# Nanobody side chains against a Pseudoalteromonas acyltransferase

Target acyltransferase, possibly a single domain: MKMFNSLNMIISRVCGFFFKNLCYLSSKINVSSSAQFRGVPLLELHSGAKLSLGGNVLINSSNYGYHINMHSRTKIVLHKGANLTIGENSRLHGVSFHSRSEIIVGSRVLMAAGTIVIDNNGHSSVAENRLSEVDKARPIYIGDDVWLAANVVVTPGSYIGNNVIVSANSVVKGHLESNFIYAGNPAVAVKKLR

Starting nanobody: EVQLVESGGGLVQPGGSLRLSCAASGFTFSRSVMAWFRQAPGKEREFVAESSLTGKAYYGASVVGRFTMSRDDSKNTVYLQMNSLRAEDTAVYYCAAIDFSGKSGIKTYWGQGTLVTVSS

Folding the sequences together gives this model.
Amino acid sequence: MKMFNSLNMIISRVCGFFFKNLCYLSSKINVSSSAQFRGVPLLELHSGAKLSLGGNVLINSSNYGYHINMHSRTKIVLHKGANLTIGENSRLHGVSFHSRSEIIVGSRVLMAAGTIVIDNNGHSSVAENRLSEVDKARPIYIGDDVWLAANVVVTPGSYIGNNVIVSANSVVKGHLESNFIYAGNPAVAVKKLR
Amino acid sequence: EVQLVESGGGLVQPGGSLRLSCAASGFTFSRSVMAWFRQAPGKEREFVAESSLTGKAYYGASVVGRFTMSRDDSKNTVYLQMNSLRAEDTAVYYCAAIDFSGKSGIKTYWGQGTLVTVSS
């Protein structure tokens, strides 16, 4: 059992290493030399899109060696001209990003499996236009020292301060002030951190 | 001390135009998201526009195509050009700044607001 676990972890790191080296060939991807991939993320980067990963960032796409069942690989979809920036020392596990504008993630951020960060609704909120129109995107900003627990949804136009914990299965809308734990849908402050 | 001072509000006829200004001081303007919000009587505060950290402008669905946001970094000032005004645009308009430069966290600052009344 322990020997098989170790082999799978080695395979995932080898695949991630090859993927990282392929990233250096793309003008759309700026990856720090100290960033790591476990397994291979699913990337869809459109014209003019930019993905930037800071130092010692971990992008985990491997269910093996993760403590919670991770249903899919980390997925990043950046539409035309969209940007995703992830600050140093952040660790993301099976996270979905979908951007038509800008998503900026600070340093030392932890995102647990199943978390979705989406800055657009994909389709119009007006029923008669729903199939023919795309809703307008609003940028998302996530500060430093943030922990997004499992299955958190971060919605368009959300601003999360520093030193924030968002409890599992919460939906973030609007501004989350620094130094609190948030929970619910919509997430509301439930405890001050200090 | 941070200050956000809105100006340019007033009374205007439907179809008319106004230009709002927000003069900012006391924080690192270039490292801040600048935004406009509005609040009509009896309603929740509504997002109008923002200028992102990369300088791109984004608009709320109710104003896209009619409003244009711009910024002048030399004057630490943002503008909201409001065209084709409707009665539904009547609100107090607030300037907001979200400062990403501080080590102690993201700080949000609000101005006092400027009243826009669209009435025939």
């Amino acid at each position: 059992m322990k020997m098989f676990n170790s082999l799978n972890m080695i395979i995932s790191r080898v695949c991630g290493f090859f993927f990282k080296n392929l990233c250096y060939l793309s003008s759309k991807i700026n990856v720090s030399s100290s960033a790591q991939f476990r397994g291979v993320p699913l990337l869809e980067l459109h014209s003019g899109a930019k993905l930037s990963l800071g130092g010692n960032v971990l992008i985990n796409s491997s269910n093996y060696g993760y403590h919670i069942n991770m249903h899919s690989r980390t997925k990043i979809v950046l539409h035309k001209g969209a940007n995703l920036t992830i600050g140093e020392n952040s660790r993301l596990h099976g996270v979905s990003f979908h951007s038509r504008s800008e998503i900026i993630v600070g340093s030392r951020v932890l995102m647990a499996a199943g978390t979705i960060v989406i800055d657009n609704n994909g389709h119009s909120s007006v029923a008669e236009n729903r199939l023919s129109e795309v809703d307008k995107a609003r940028p998302i900003y996530i500060g430093d020292d943030v922990w997004l627990a499992a299955n958190v949804v971060v919605t368009p136009g959300s601003y999360i301060g520093n030193n924030v914990i968002v409890s599992a299965n919460s939906v973030v809308k609007g501004h989350l002030e620094s130094n609190f734990i948030y929970a619910g849908n919509p997430a509301v402050a439930v405890k001050k951190l200090r | 001390e941070v200050q956000l001072v809105e100006s340019g509000g007033g009374l205007v006829q439907p179809g008319g135009s106004l230009r709002l200004s927000c003069a900012a001081s006391g924080f690192t303007f270039s490292r801040s998201v600048m935004a406009w919000f509005r609040q009509a009587p009896g309603k929740e505060r509504e997002f109008v526009a923002e200028s992102s950290l990369t300088g791109k402008a984004y608009y709320g669905a109710s104003v896209v195509g009619r409003f244009t946001m711009s910024r002048d970094d030399s004057k630490n000032t943002v503008y909201l050009q409001m065209n084709s005004l409707r009665a539904e645009d009547t609100a107090v308009y607030y300037c907001a700044a979200i400062d990403f430069s501080g080590k102690s966290g993201i700080k949000t600052y609000w101005g006092q607001g400027t009243l826009v009344t669209v009435s025939s």

The site combines the target's strand residues Glu102, Ile104 and Tyr141 with loops carrying Lys136, Arg138, Pro139, Tyr159 and Ser178. The nanobody meets it with its three CDR loops and some framework, and residues are numbered sequentially along each chain. All structures and binding outcomes here are computational estimates, and none has been measured. The starting nanobody serves as the current lead until a design replaces it.

## The CDR3 loop

Binder Gly105 and Ile106 only graze the target's Asn162 and Ser178, with Ile106 also near Gly143. Would you expect G105T/I106Y to destabilise the complex?

Prediction: Yes, the complex is likely destabilised, and the design cannot be placed reliably. Added bulk or lost glycine flexibility could be responsible.

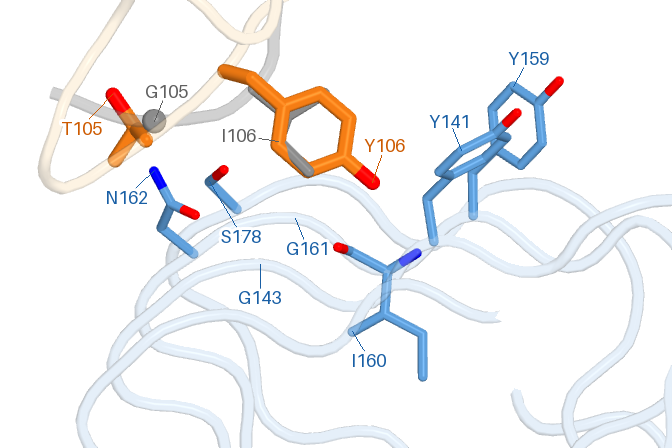
G105T/I106Y overlaid on the earlier pose near Tyr141, Asn162 and Ser178, with old side chains gray, new ones orange and target residues blue. These views use one predicted model apiece and draw its polar contacts as dashes; the text goes by what most predictions agree on, which may be fewer bonds.

Binder Phe100 rests against the target's Tyr141, while Ile106 makes only glancing contact. Imagine a version differing from the current lead only by F100Y/I106P. How would its affinity compare?

Prediction: Lower affinity, with an uncertain pose. The new hydroxyl may lack a partner, or proline may distort CDR3.

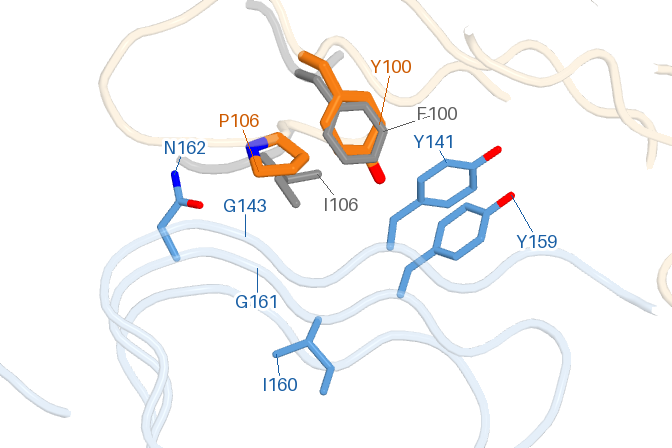
F100Y/I106P overlaid on the earlier pose near target Tyr141, Tyr159 and Asn162.

## Around the target's Glu102 and Tyr159

In CDR2, binder Thr54 and Tyr58 both touch and hydrogen-bond to the target's Glu102, and Tyr58 also covers Ser101 and Pro139. If we introduced T54A/Y58G, should the binder improve?

Prediction: No, expect a decline. No dependable binding geometry emerges, plausibly because the carboxylate loses hydroxyl partners and the proline loses its aromatic cover.

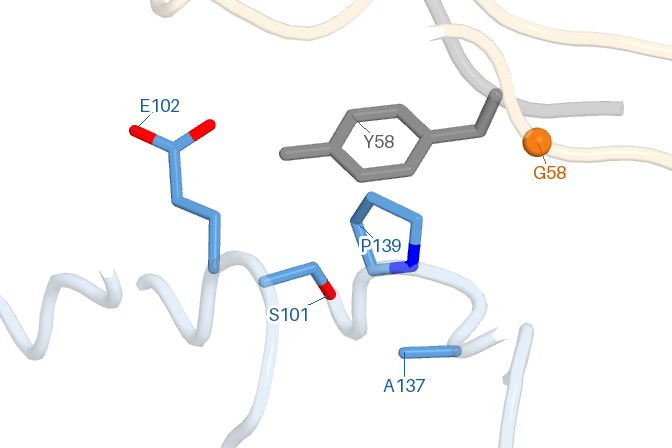
Y58G beside target Ser101, Glu102 and Pro139.

Binder Ser52 hydrogen-bonds to the target's Glu102, and Ile98 in CDR3 leans on its Tyr159. What is the likely effect of S52Y/I98S?

Prediction: Likely a loss in binding, with the placement in doubt. Serine offers the target's ring little nonpolar surface, and tyrosine's hydroxyl may fit poorly at 52.

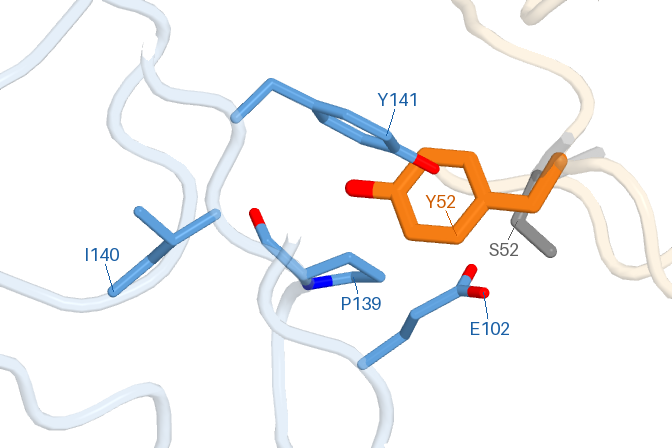
S52Y beside target Glu102, Pro139 and Tyr141.

Binder Tyr58 spans the target's Ser101, Glu102 and Pro139, while Ile98 meets Tyr159. Would you expect Y58S/I98R to destabilise the complex?

Prediction: Yes, likely so, and the pose is unresolved. Serine is probably too short to stand in for tyrosine, and arginine brings charge to a nonpolar contact.

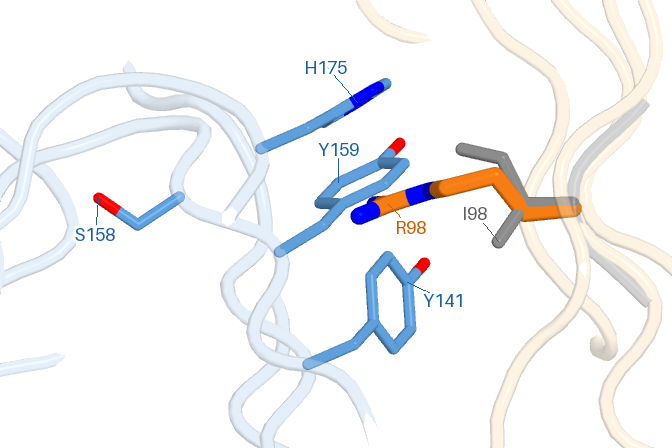
I98R overlaid on the earlier pose near target Tyr141, Tyr159 and His175.

Binder Val33 in CDR1 touches the target's Tyr141, and Ser52 bonds to Glu102. How would a version carrying V33L/S52R compare in affinity?

Prediction: Lower than the current lead, with no trustworthy pose. Arginine could in principle pair with the glutamate, but either enlarged side chain may fit badly.

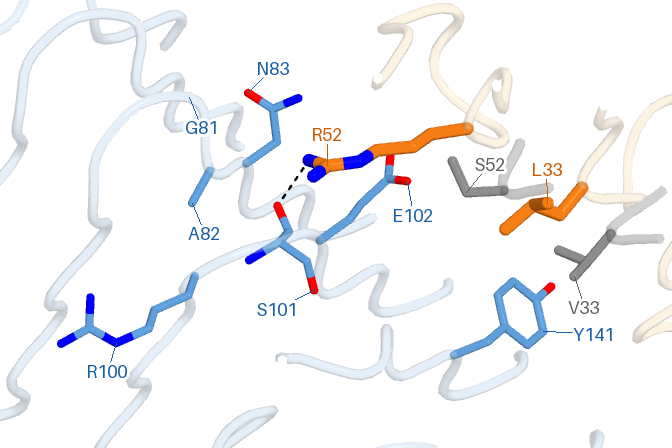
V33L/S52R near target Ser101, Glu102 and Tyr141.

Binder Ser52 and Tyr58 each offer a hydroxyl to the target's Glu102. Should we expect S52L/Y58S to improve the binder?

Prediction: No, expect a decline, again without a settled pose. Every design lacking Tyr58 falls behind, which suggests the ring matters, though it is never changed alone.

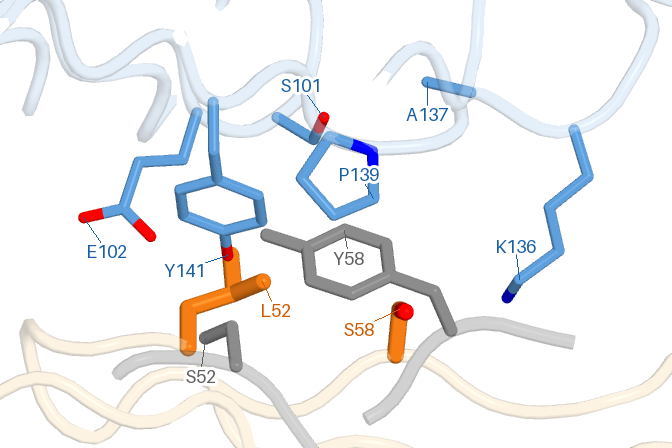
S52L/Y58S near target Glu102, Pro139 and Tyr141.

Binder Ile98 contacts the target's Tyr159, and Gly102 just brushes Asn162. What is the likely effect of I98V/G102R?

Prediction: Likely a loss in binding, and the arrangement is uncertain. Valine may fall short of the ring, or arginine may disturb a turn that suits glycine.

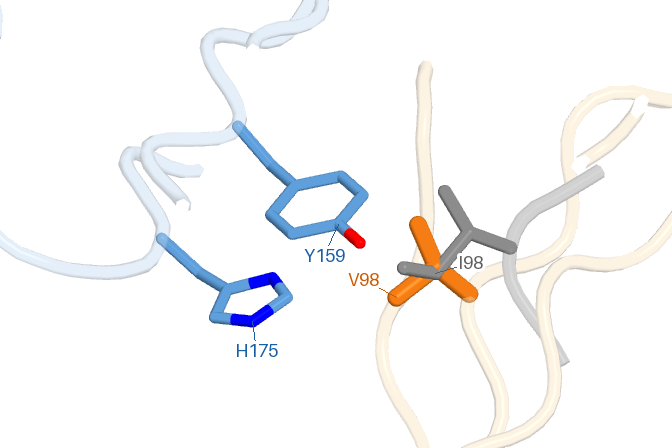
I98V beside target Tyr159 and His175.

Binder Phe100 lies against the target's Tyr141. Would you expect F100D to destabilise the complex?

Prediction: Yes, the complex is likely destabilised, and no reliable pose is found. This lone edit trades a ring for a short carboxylate, which is probably costly to bury against tyrosine.

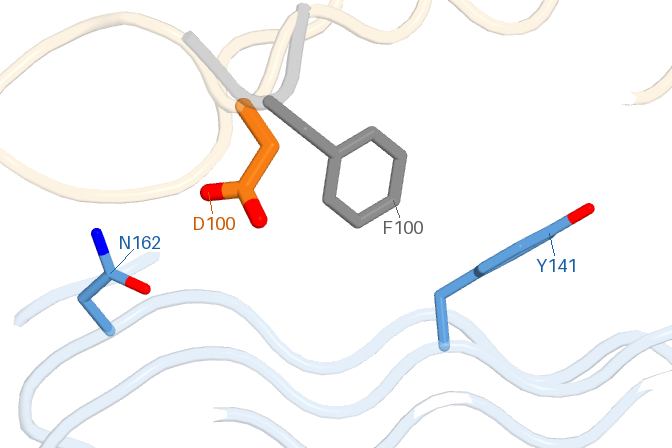
F100D overlaid on the earlier pose near target Tyr141 and Asn162.

Binder Ser52 supplies a hydrogen bond to the target's Glu102, and Ile98 sits against Tyr159. Imagine a version differing only by S52F/I98L. How would its affinity compare?

Prediction: Much higher affinity, so both edits are kept in the current lead. Phe52 gives up the hydrogen bond but nestles among the target's Glu102, Ile104, Pro139 and Tyr159. Leu98 keeps Tyr159 and reaches His175.

Elsewhere, binder Ile106 gains contact with the target's Tyr141, while Val33 and Glu50 lose their links to it, and binder Lys56 loses its hydrogen bond to the target's Gly81 backbone. Better filling of a nonpolar surface probably outweighs these losses, but neither edit can take sole credit. The earlier tyrosine at 52 came with serine at 98, so its setback does not rule out a ring here.

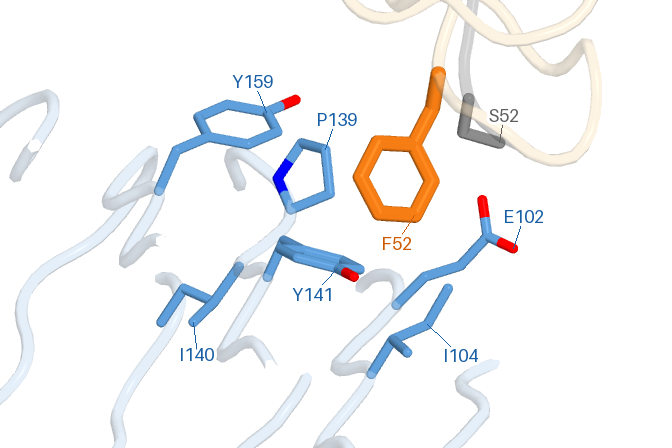
S52F among target Glu102, Ile104, Pro139 and Tyr159.

## The target's Gly161 and Ser178 loops

Binder Ala35 has no steady target contact. Ile106 now touches the target's Tyr141 and Gly161, and its backbone hydrogen-bonds to Ser178. If we introduced A35L/I106F, should the binder improve?

Prediction: Yes, improvement is expected, and the current lead takes on both edits. Leu35 only skims the target's Arg138, whereas Phe106 lies against Tyr141, Ile160 and Gly161. Binder Thr108 also begins to touch and hydrogen-bond to the target's His175. A flat ring may suit the surface over a glycine, though Leu35 could contribute too. The earlier tyrosine at 106 differed in its hydroxyl, partner edit and background.

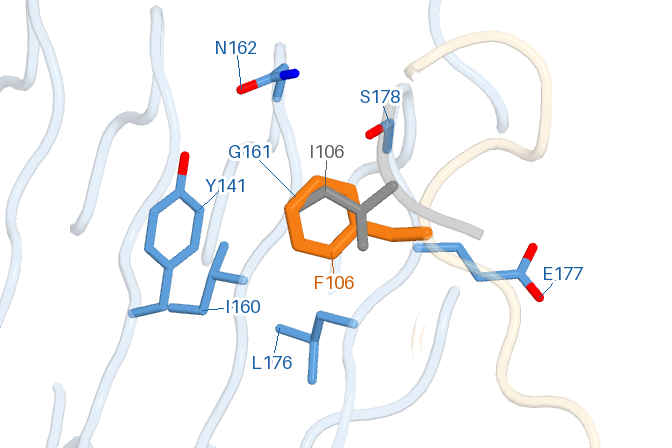
I106F beside target Tyr141, Ile160, Gly161 and Ser178.

Binder Gly105 now forms a main-chain hydrogen bond with the backbone of the target's Ser178. What is the likely effect of G105L?

Prediction: Likely no real change, so the current lead keeps glycine. Leu105 lacks that bond and only grazes the target's Glu177. Binder Lys107 gains contact with Glu177, while Thr108 loses its packing against His175. These shifts may roughly cancel.

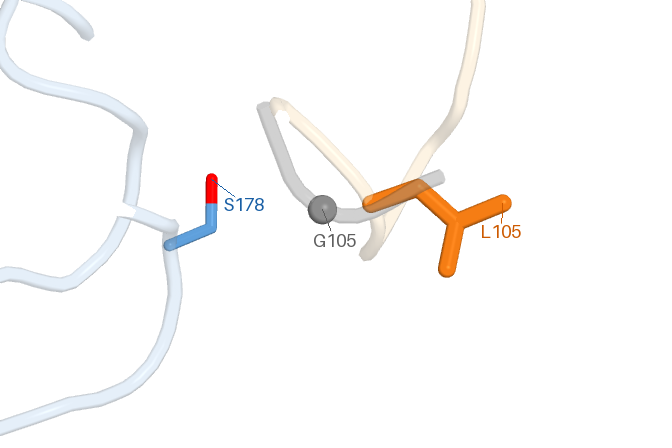
G105L near target Ser178.

## From Arg138 across to His175

Binder Glu50 in CDR2 forms a salt bridge with the target's Arg138, lies along Pro139 and hydrogen-bonds to Tyr159. Would you expect E50D to destabilise the complex?

Prediction: Yes, likely severely, and the design cannot be positioned with confidence. Aspartate keeps the charge but is one carbon shorter, so reach appears to matter.

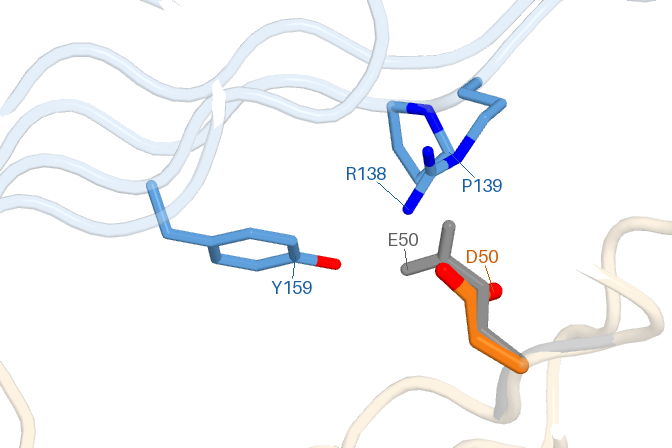
E50D overlaid on the earlier pose near target Arg138, Pro139 and Tyr159.

Binder Thr108 touches and hydrogen-bonds to the target's His175. How would a version differing only by T108D compare in affinity?

Prediction: Higher affinity, and this design becomes the current lead. Asp108 keeps both interactions, and a carboxylate may be a better partner for histidine, especially if the ring is protonated. Contacts also appear between binder Ala61 and target Lys136, binder Phe106 and target His175, and the binder's Ser104 backbone and target Ser178. The interface may be seating more snugly.

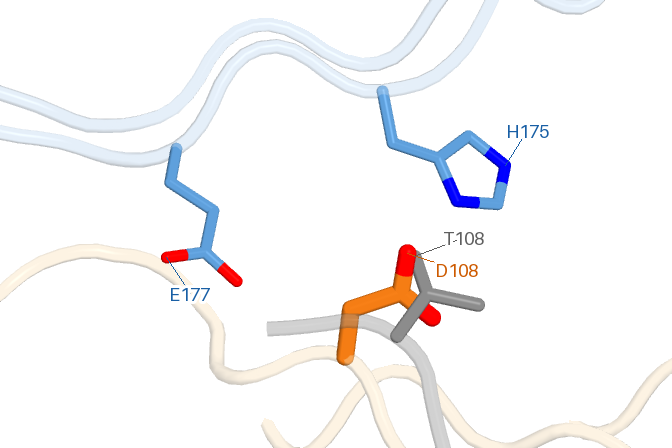
T108D beside target His175 and Glu177.

In this lead, binder Glu50 still meets the target's Pro139 and hydrogen-bonds to Tyr159, without the salt bridge. Should we expect E50P to improve the binder?

Prediction: No, expect a steep decline and no credible pose. Proline cannot make that hydrogen bond and may disrupt the binder's strand. Like aspartate, it lacks glutamate's reach.

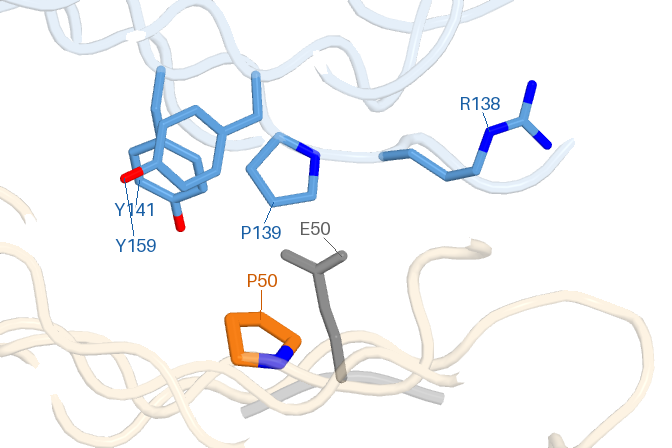
E50P near target Arg138, Pro139 and Tyr159.

Binder Phe100 now touches both Tyr141 and Tyr159 on the target. What is the likely effect of F100I?

Prediction: Likely a loss in binding. Ile100 holds Tyr141 but misses Tyr159. Binder Glu50 regains its salt bridge to the target's Arg138, yet the recently added contacts of binder Ala61, Ser104 and Phe106 disappear. A branched side chain seems unable to span both tyrosines.

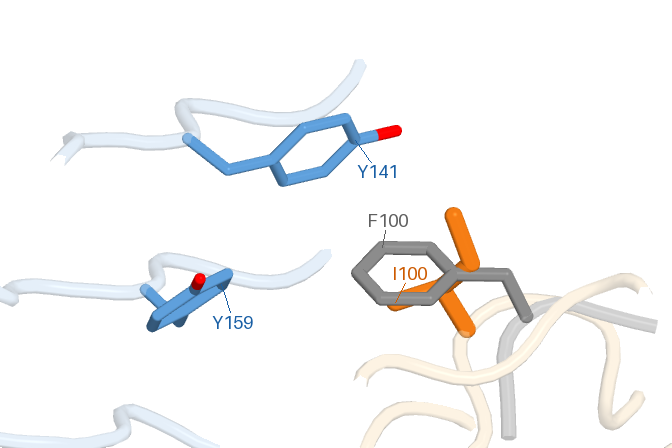
F100I beside target Tyr141 and Tyr159.

Again starting from binder Phe100, which bridges the target's Tyr141 and Tyr159, would you expect F100V to destabilise the complex?

Prediction: Yes, the complex is likely destabilised. Val100 reaches only Tyr141, with the same gain and losses elsewhere as isoleucine. Nonpolar character alone appears insufficient here.

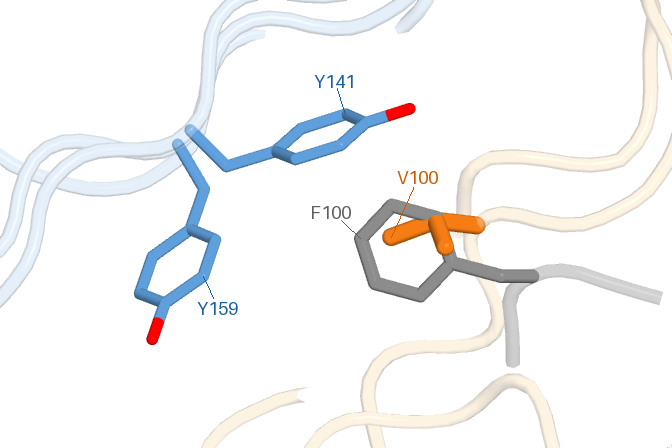
F100V beside target Tyr141 and Tyr159.

## What this target wants

The best design carries A35L/S52F/I98L/I106F/T108D. It has a confidently modelled interface and is predicted to bind far better than the starting nanobody.

Final sequence: EVQLVESGGGLVQPGGSLRLSCAASGFTFSRSVMLWFRQAPGKEREFVAESFLTGKAYYGASVVGRFTMSRDDSKNTVYLQMNSLRAEDTAVYYCAALDFSGKSGFKDYWGQGTLVTVSS

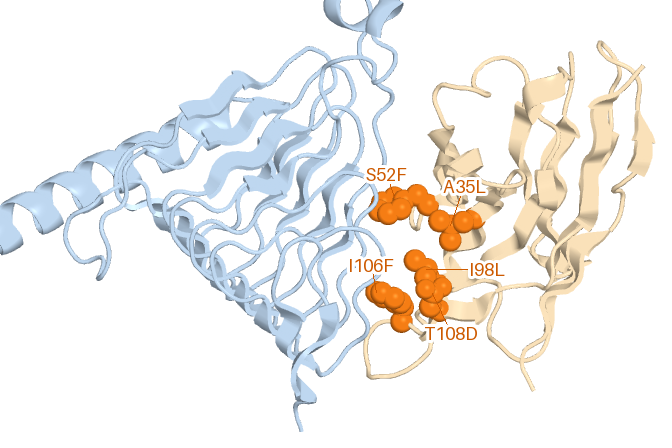
The whole final complex, with the target pale blue, the binder pale orange and side chains that differ from the start as orange spheres.

The predictions favor broad nonpolar coverage of the target's Pro139, Tyr141 and Tyr159. Binder Phe100 bridges the tyrosines, Phe52 covers the surface from Ile104 to Tyr159, and Leu98 and Phe106 extend the packing to His175. Support for Phe52, Leu98 and Phe106 comes from paired edits, and the role of the accompanying Leu35 is unclear.

Around this core, they favor well-placed polar groups on the binder: a full-length Glu50 reaching the target's Tyr159, Asp108 facing His175 and, less certainly, the hydroxyls of Thr54 and Tyr58 on Glu102. Binder position 105 tolerates leucine without predicted benefit.

The predictions argue most strongly against aspartate or proline at binder position 50, and also against replacing Phe100 with a charged or smaller branched residue. On the weaker evidence of paired edits, they disfavor shrinking Tyr58, arginine at 52, small or charged residues at 98, and proline at 106.